Reshaping a helical minibinder for a YbaK domain protein

The starting design is a helical minibinder of 73 residues, modelled against a YbaK/aminoacyl-tRNA synthetase-associated domain-containing protein from Oscillatoriophycideae. All structures and effects on binding described here come from computer prediction, with no laboratory test behind them.

Target: MSINLNAATPATEKIISLLDSNNIDYRRIHHPECRTSEESAKARAEGSGGFVIGAKAILMKVERKEVGTEFHVFVLPGNKQINSKILKKSLKNQLDDFSRFRFATAEEMAEQTDGLIPGTMPPFGRPIFENLVHLFIDSYLLDHEVLGFNAACLTQSLIVSTQDYIKVAYPTNLFAFSN

Starting design: QEDFRMTLQELIRLYFQLRREWRNSGSSKSSSEREELQEAIRELRRAIIRLLRDGDPRFFSDFLRRFLARRRR

The predicted pose of the binder on its target:
């Protein structure tokens, strides 16, 4: 059954609980339905009184010869794009049994996140999504002291300091993989 | 090595603190002071990246060690 993405989802509440349990200052923004980075940026700017860079989450399917298929979260600034060449080189260096990778399909994302779609994906892995063991942060995120991101639904965003986000996202690694 | 340890969160806090100082310094600091601050910011960014990649909290350049020691005085 499809999940209602126009209201807070279970993942939304897990994220809020994570922030609250770590005593993190955040701003919860309610806004009209947003499906694109541009729509989200406008809504967040209107709700927060100024522009805040987005932290967008990309789900990647990674094939490993001995481990099999994994899904990893890659987090980067909203004004950047994945550089597949750099990312491939980095994954080869980090994983002895690396084979290949690609963007997850919408169906794969829904399976891994209990019904989310690309426009709602928050920049979190475990423990918010148990199957998403690894989360990687683009080092260009460090250019920005404050971030805005999806709260796992179409109508809510969170504004959090970069320092606090990294504290609770618990990244596997931080390196440059965008341009 | 035992003399100098910083957690990831301490590094990130200091990194953004120094970035704010650099942005706010304008004409209040000499060009050499601003260059030194900018180099410290670059060194902290590298330290953050290396700490997450390698797990070694003790990798700092001699420059960064001296810079941080001066700030504690």
């Amino acid at each position: 059954m499809s999940i209602n993405l126009n209201a807070a989802t279970p993942a939304t509440e897990k994220i809020i609980s994570l922030l609250d349990s770590n005593n993190i200052d955040y701003r919860r923004i309610h806004h009209p339905e947003c499906r694109t980075s541009e729509e989200s940026a406008k809504a967040r700017a209107e709700g927060s009184g100024g522009f805040v860079i987005g932290a967008k989450a990309i789900l990647m399917k990674v094939e490993r010869k001995e481990v099999g298929t994994e899904f990893h979260v890659f987090v980067l600034p909203g004004n950047k794009q994945i550089n597949s060449k750099i990312l491939k080189k980095s994954l080869k260096n980090q994983l002895d049994d690396f084979s290949r990778f690609r963007f997850a399909t919408a169906e794969e994302m829904a399976e891994q996140t209990d019904g989310l779609i690309p426009g709602t994906m928050p920049p979190f892995g475990r423990p918010i999504f148990e199957n998403l063991v690894h989360l990687f942060i683009d080092s260009y995120l460090l250019d920005h002291e404050v971030l805005g991101f999806n709260a796992a639904c179409l109508t809510q965003s969170l504004i959090v300091s970069t320092q606090d986000y990294i504290k609770v996202a618990y990244p596997t690694n931080l390196f440059a993989f965008s341009n | 090595q035992e003399d100098f340890r910083m957690t990831l969160q301490e590094l990130i806090r200091l990194y953004f603190q120094l970035r704010r100082e650099w942005r706010n310094s304008g004409s209040s600091k000499s060009s050499s002071e601003r260059e030194e601050l900018q180099e410290a910011i670059r060194e902290l960014r590298r330290a953050i990246i290396r700490l997450l990649r390698d797990g070694d909290p003790r990798f700092f350049s001699d420059f960064l060690r001296r810079f941080l020691a001066r700030r504690r005085r």

Residues numbered above 73 belong to the target, and the rest to the binder. The binder's first helix lays Gln9 and Ile12 against the target helix carrying Gln163, Ile166 and Lys167. Further along, Tyr15 and Phe16 meet the target's Leu142, while Arg19, Arg20 and Arg23 face the acidic Asp143 and Glu145. From the second helix, Arg45 pairs with Asp143, and Ile49 and Leu52 rest on Leu174. Each mutant is compared with the baseline, the best design up to that point.

What happens with Gln9 to Ile, Arg45 to Glu and Ile48 to Trp? The mutant is predicted to bind worse, and it sits differently. Ile9 cannot make glutamine's side-chain hydrogen bond to Gln163 and lies on Ser139, Leu142 and Leu174 instead. Glu45 pairs with Lys167 where arginine paired with Asp143, and Trp48 covers Gln163, Ile166 and Lys167. The charge reversal may help drive this rearrangement.

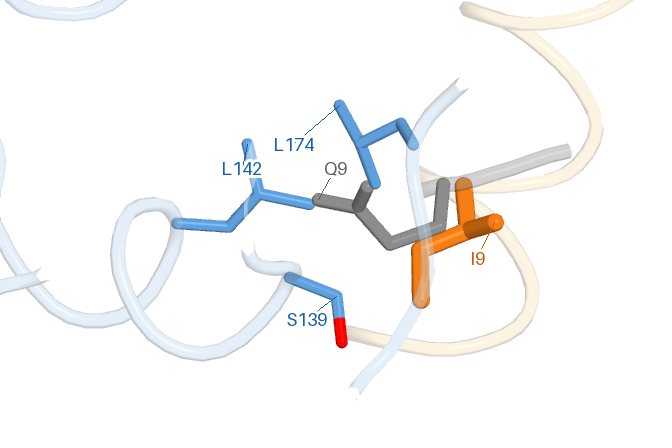
Gln9 to Ile near Ser139, Leu142 and Leu174, with the old binder laid onto the new pose, the old side chain gray, the new one orange and target residues blue. The close-ups each come from a single predicted structure, whose polar contacts are dashed; the text goes by what most predictions agree on, which may be fewer bonds.

How do Arg5 to Asp and Phe16 to Tyr fare? They come out behind in the prediction. Position 5 has no steady contact either way. Tyr16 keeps the ring's packing on Leu142, His144, Glu145 and Thr162, and its hydroxyl adds hydrogen bonds to the backbone of Leu142 and His144. However, Arg23 loses its salt bridge to Glu145, which may offset that gain.

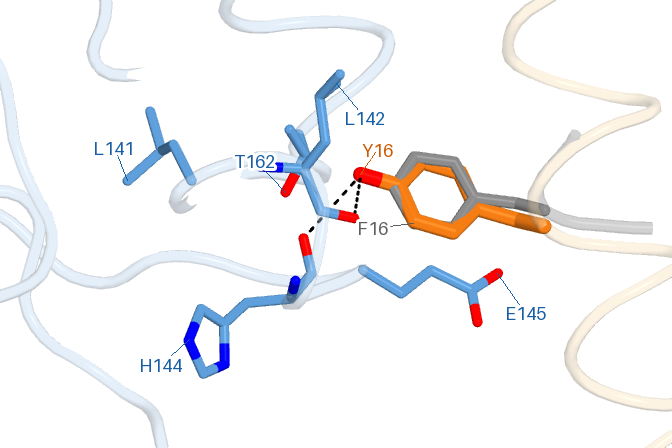
Phe16 to Tyr beside the target's Leu142, His144, Glu145 and Thr162.

What about Gln9 to Asp, Tyr15 to Met and Phe16 to His? Predicted binding is far worse, and no reliable placement emerges. Met15 lacks the hydroxyl that bonded to the Leu142 backbone, and His16 is smaller and more polar than phenylalanine, so the center of the interface probably loses support.

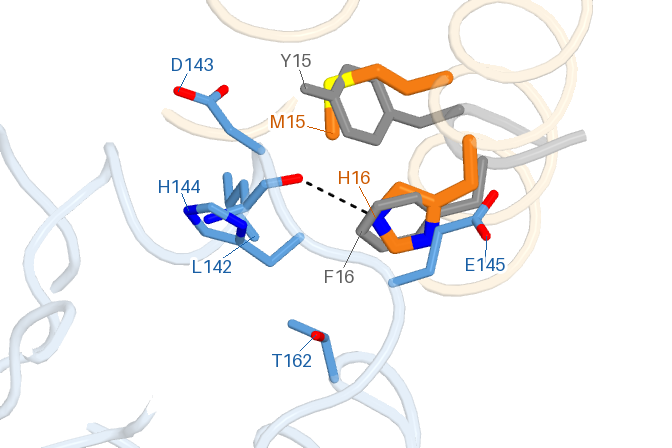
Phe16 to His and Tyr15 to Met, with target residues Leu142 to Glu145 and Thr162.

What follows from Gln1 to Ser, Arg5 to Asp and Leu52 to Tyr? The prediction is about level, so the starting design stays the baseline. Positions 1 and 5 remain off the target. Tyr52 keeps leucine's contacts with Pro171 and Leu174 and also reaches Asn173, but Gln9 stops hydrogen bonding to Gln163.

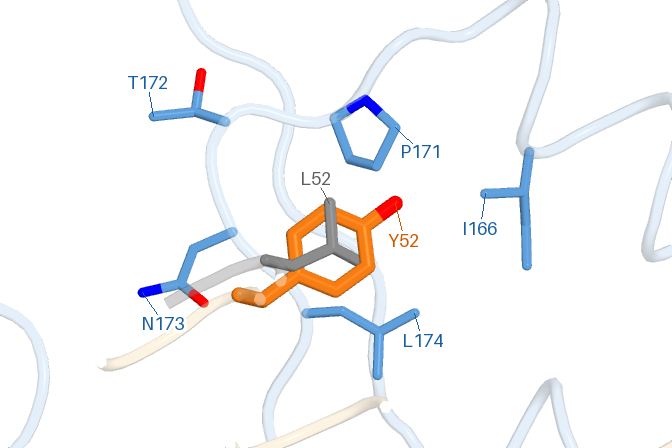
Leu52 to Tyr beside the target's Pro171, Asn173 and Leu174.

How does Glu10 to Ala do alongside Phe16 to Tyr? This pair is predicted to bind worse. Neither residue at position 10 holds the target, and Tyr16 again bonds to the target backbone. Arg19 gains a salt bridge with Asp143 while Arg45 slips off Leu142. These shifts do not clearly explain the result.

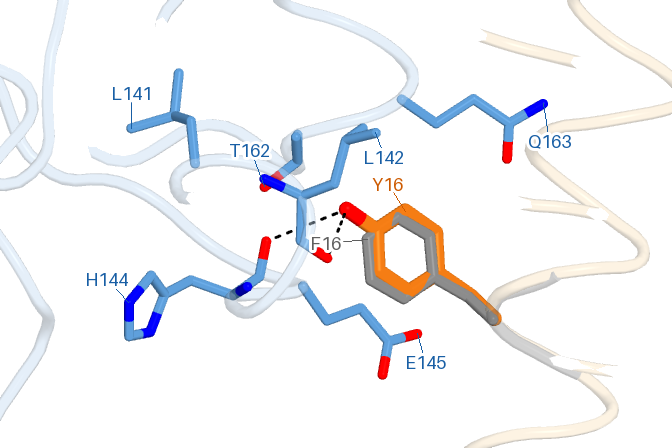
Phe16 to Tyr among the target's Leu142, His144, Glu145 and Thr162.

And Gln9 to Asp with Phe16 to Tyr? The mutant comes out behind in the prediction. Tyr16 makes its backbone bonds, but the shorter Asp9 holds Gln163 only through its own backbone and leaves Lys167. Arg20 also stops packing on Glu145. The lost reach at position 9 may contribute.

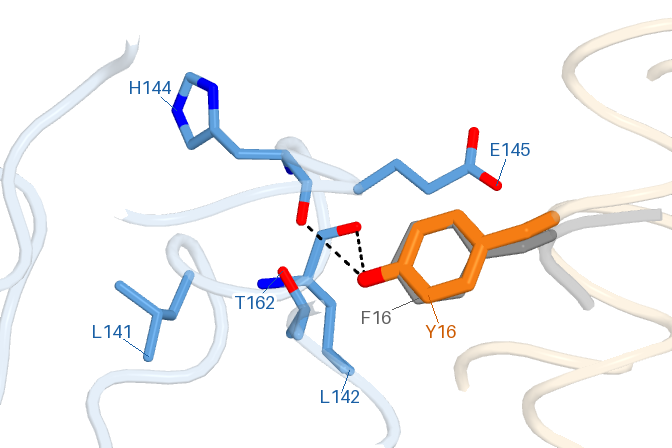
Phe16 to Tyr, with the target's Leu141, Leu142, His144, Glu145 and Thr162.

What is the effect of Phe16 to Met, Arg19 to Met and Ile49 to Val? The mutant is predicted to bind far worse, with no dependable pose. It gives up the ring at 16, the arginine that bonded to the Asp143 backbone, and some bulk against Ser139 and Leu174. Any of these could matter.

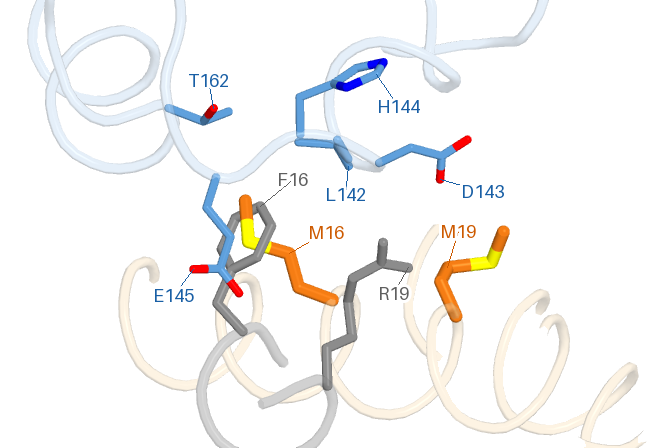
Phe16 to Met and Arg19 to Met near the target's Leu142, Asp143 and Glu145.

Where do Leu52 to Tyr and Arg58 to Pro lead? The pair comes out ahead in the prediction and becomes the baseline. Tyr52 spreads over Pro171, Asn173 and Leu174, a broader surface than leucine covered, though Gln9 loses hydrogen bonding to Gln163 and Ile49 leaves Leu174. Position 58, in the third helix, has no steady target contact. Since Tyr52 also appeared in a mutant that only tied, the gain cannot be assigned to it alone.

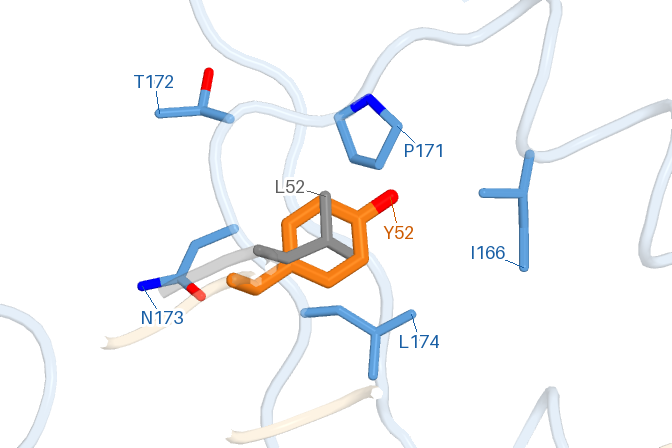
Leu52 to Tyr, with the target's Ile166 and Pro171 to Leu174.

What do Ile12 to Leu, Arg13 to Thr and Phe16 to Tyr bring? Predicted binding is about unchanged, and the baseline stands. Leu12 covers Gln163 and Ile166 as isoleucine did. Thr13 hydrogen bonds to Gln163, which arginine only leaned on, and Tyr16 adds its backbone bonds. Extra hydrogen bonds may bring little when the same groups could bond to water.

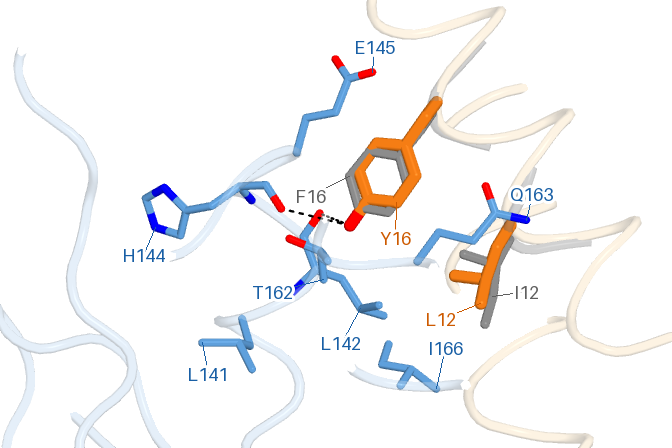
Phe16 to Tyr and Ile12 to Leu near the target's Leu142, His144, Gln163 and Ile166.

How about Arg13 to His, Phe16 to Tyr and Ile49 to Gln? This mutant is predicted to bind worse. Tyr16 bonds as before, but His13 only grazes Gln163. Gln49 adds a hydrogen bond to Ser139, yet it puts a polar group where a hydrophobic one lay, which may carry a cost.

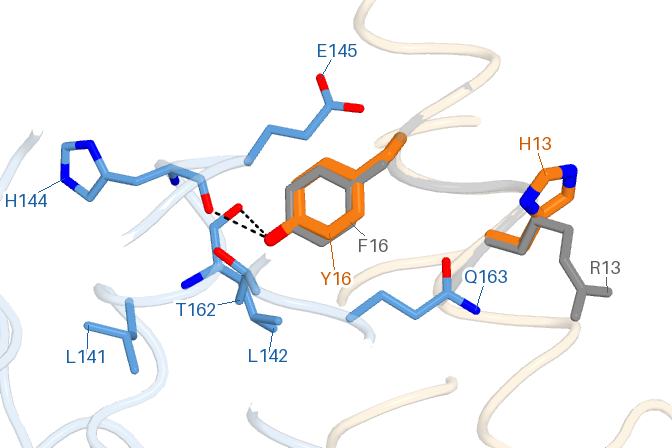
Phe16 to Tyr and Arg13 to His near the target's Leu142, His144 and Gln163.

What comes of Gln9 to Tyr and Tyr15 to Ile? They come out far behind in the prediction. Tyr9 still lies against Lys167 and bonds to Gln163 through its backbone. Ile15, however, hardly reaches Leu142 and loses tyrosine's hydrogen bond there, making it the likelier cause.

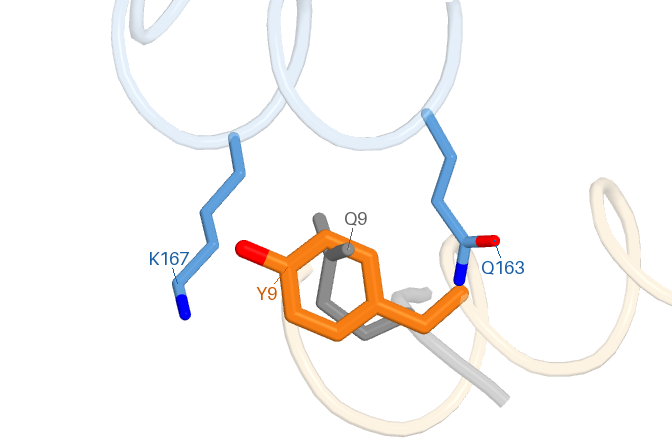
Gln9 to Tyr beside the target's Gln163 and Lys167.

What if the replacements are Phe16 to Leu, Arg19 to Asp and Arg20 to Pro? Binding is predicted to be far worse, and the binder's position becomes uncertain. The ring at 16 is gone, and Asp19 would bring negative charge toward Asp143. Pro20 cannot form arginine's salt bridge to Glu145 and may distort the helix.

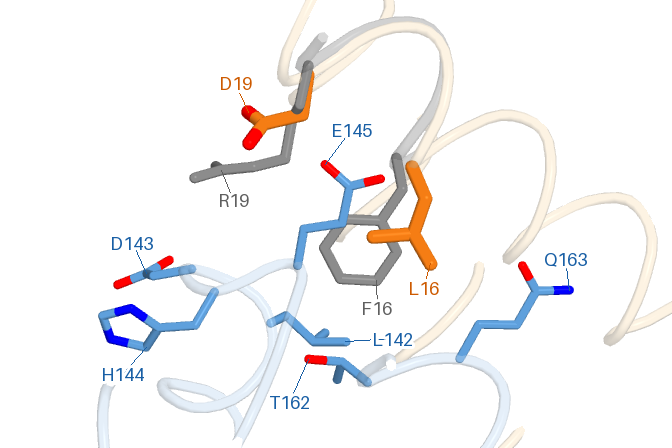
Phe16 to Leu and Arg19 to Asp, laid onto the earlier pose near the target's Leu142, Asp143 and Glu145.

How do Phe16 to Tyr, Arg50 to Glu and Ser61 to Arg perform? The mutant is predicted to bind better, and all three replacements join the baseline. Tyr16 stops packing on Leu142 but bonds to its backbone and that of His144. Arg19 also bonds to the Leu142 backbone, Gln9 regains Gln163, and Arg5 reaches Tyr170, while Tyr52 leaves Pro171. Positions 50 and 61 make no steady target contact. Given Tyr16's earlier showings, they may help indirectly, perhaps by steadying the binder's fold.

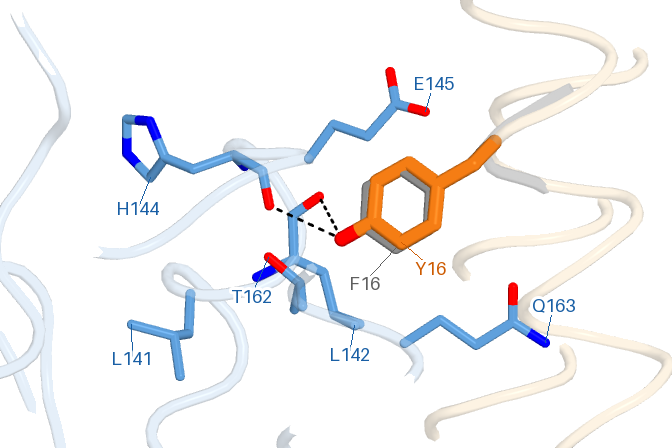
Phe16 to Tyr, with the target's Leu142, His144, Glu145, Thr162 and Gln163.

What results from Gln9 to Asp and Arg13 to Thr? The prediction puts this mutant behind. Both new residues hydrogen bond to Gln163, but Asp9 no longer rests on Lys167, Ile12 leaves Ile166 and Arg5 leaves Tyr170. Shorter side chains seem to loosen this end of the helix.

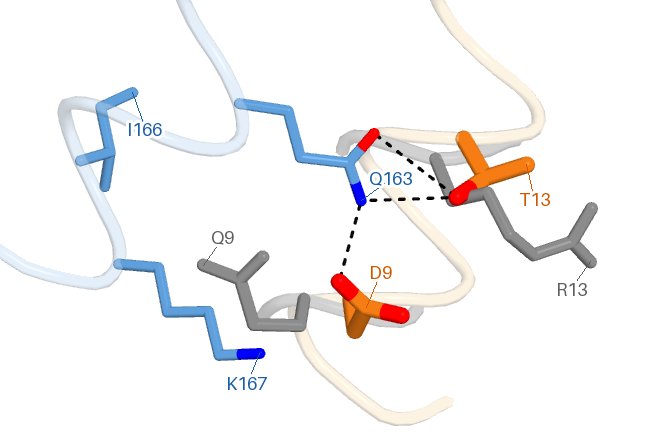
Gln9 to Asp and Arg13 to Thr beside the target's Gln163, Ile166 and Lys167.

And what of Gln9 to Glu, Tyr16 to Ile and Arg20 to Pro? They are predicted to bind far worse, leaving no trustworthy pose. Glu9 lacks the amide that met Gln163, Ile16 has neither ring nor hydroxyl for the His144 region, and Pro20 again removes a partner for Glu145 while probably straining the helix.

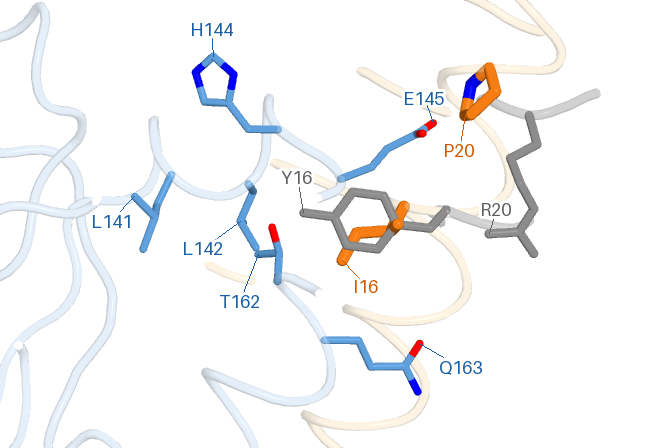
Tyr16 to Ile and Arg20 to Pro near the target's Leu142, His144 and Glu145.

The best design overall carries Phe16 to Tyr, Arg50 to Glu, Leu52 to Tyr, Arg58 to Pro and Ser61 to Arg. It is predicted to bind better than the start, with a confidently modelled interface.

Final design: QEDFRMTLQELIRLYYQLRREWRNSGSSKSSSEREELQEAIRELRRAIIELYRDGDPPFFRDFLRRFLARRRR

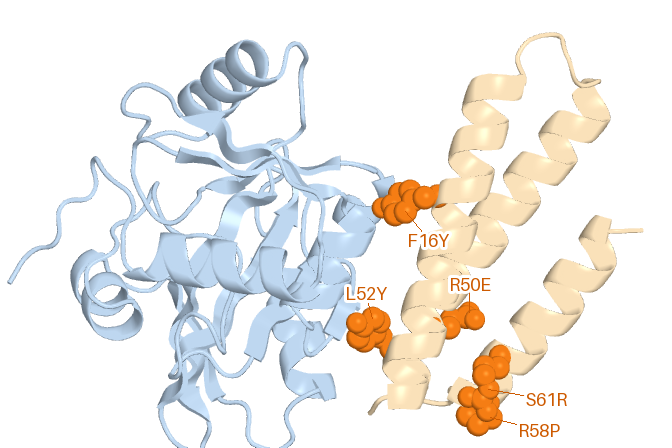
The whole final complex, with the target pale blue, the binder pale orange and side chains that differ from the start as orange spheres.

So what does this target want from a binder? The predictions favor Tyr15 and a phenylalanine or tyrosine at 16 against the stretch from Leu142 to Glu145, with arginines at 19, 20, 23 and 45 facing Asp143 and Glu145. They favor glutamine at 9 and isoleucine or leucine at 12 along the Gln163 helix, isoleucine at 49 by Ser139, and room for tyrosine at 52 over Asn173 and Leu174. They disfavor losing either central ring, acidic residues at 9, 19 or 45, and proline at 20. Because every mutant combines replacements, these preferences are inferences, and an added hydrogen bond does not by itself promise better predicted binding.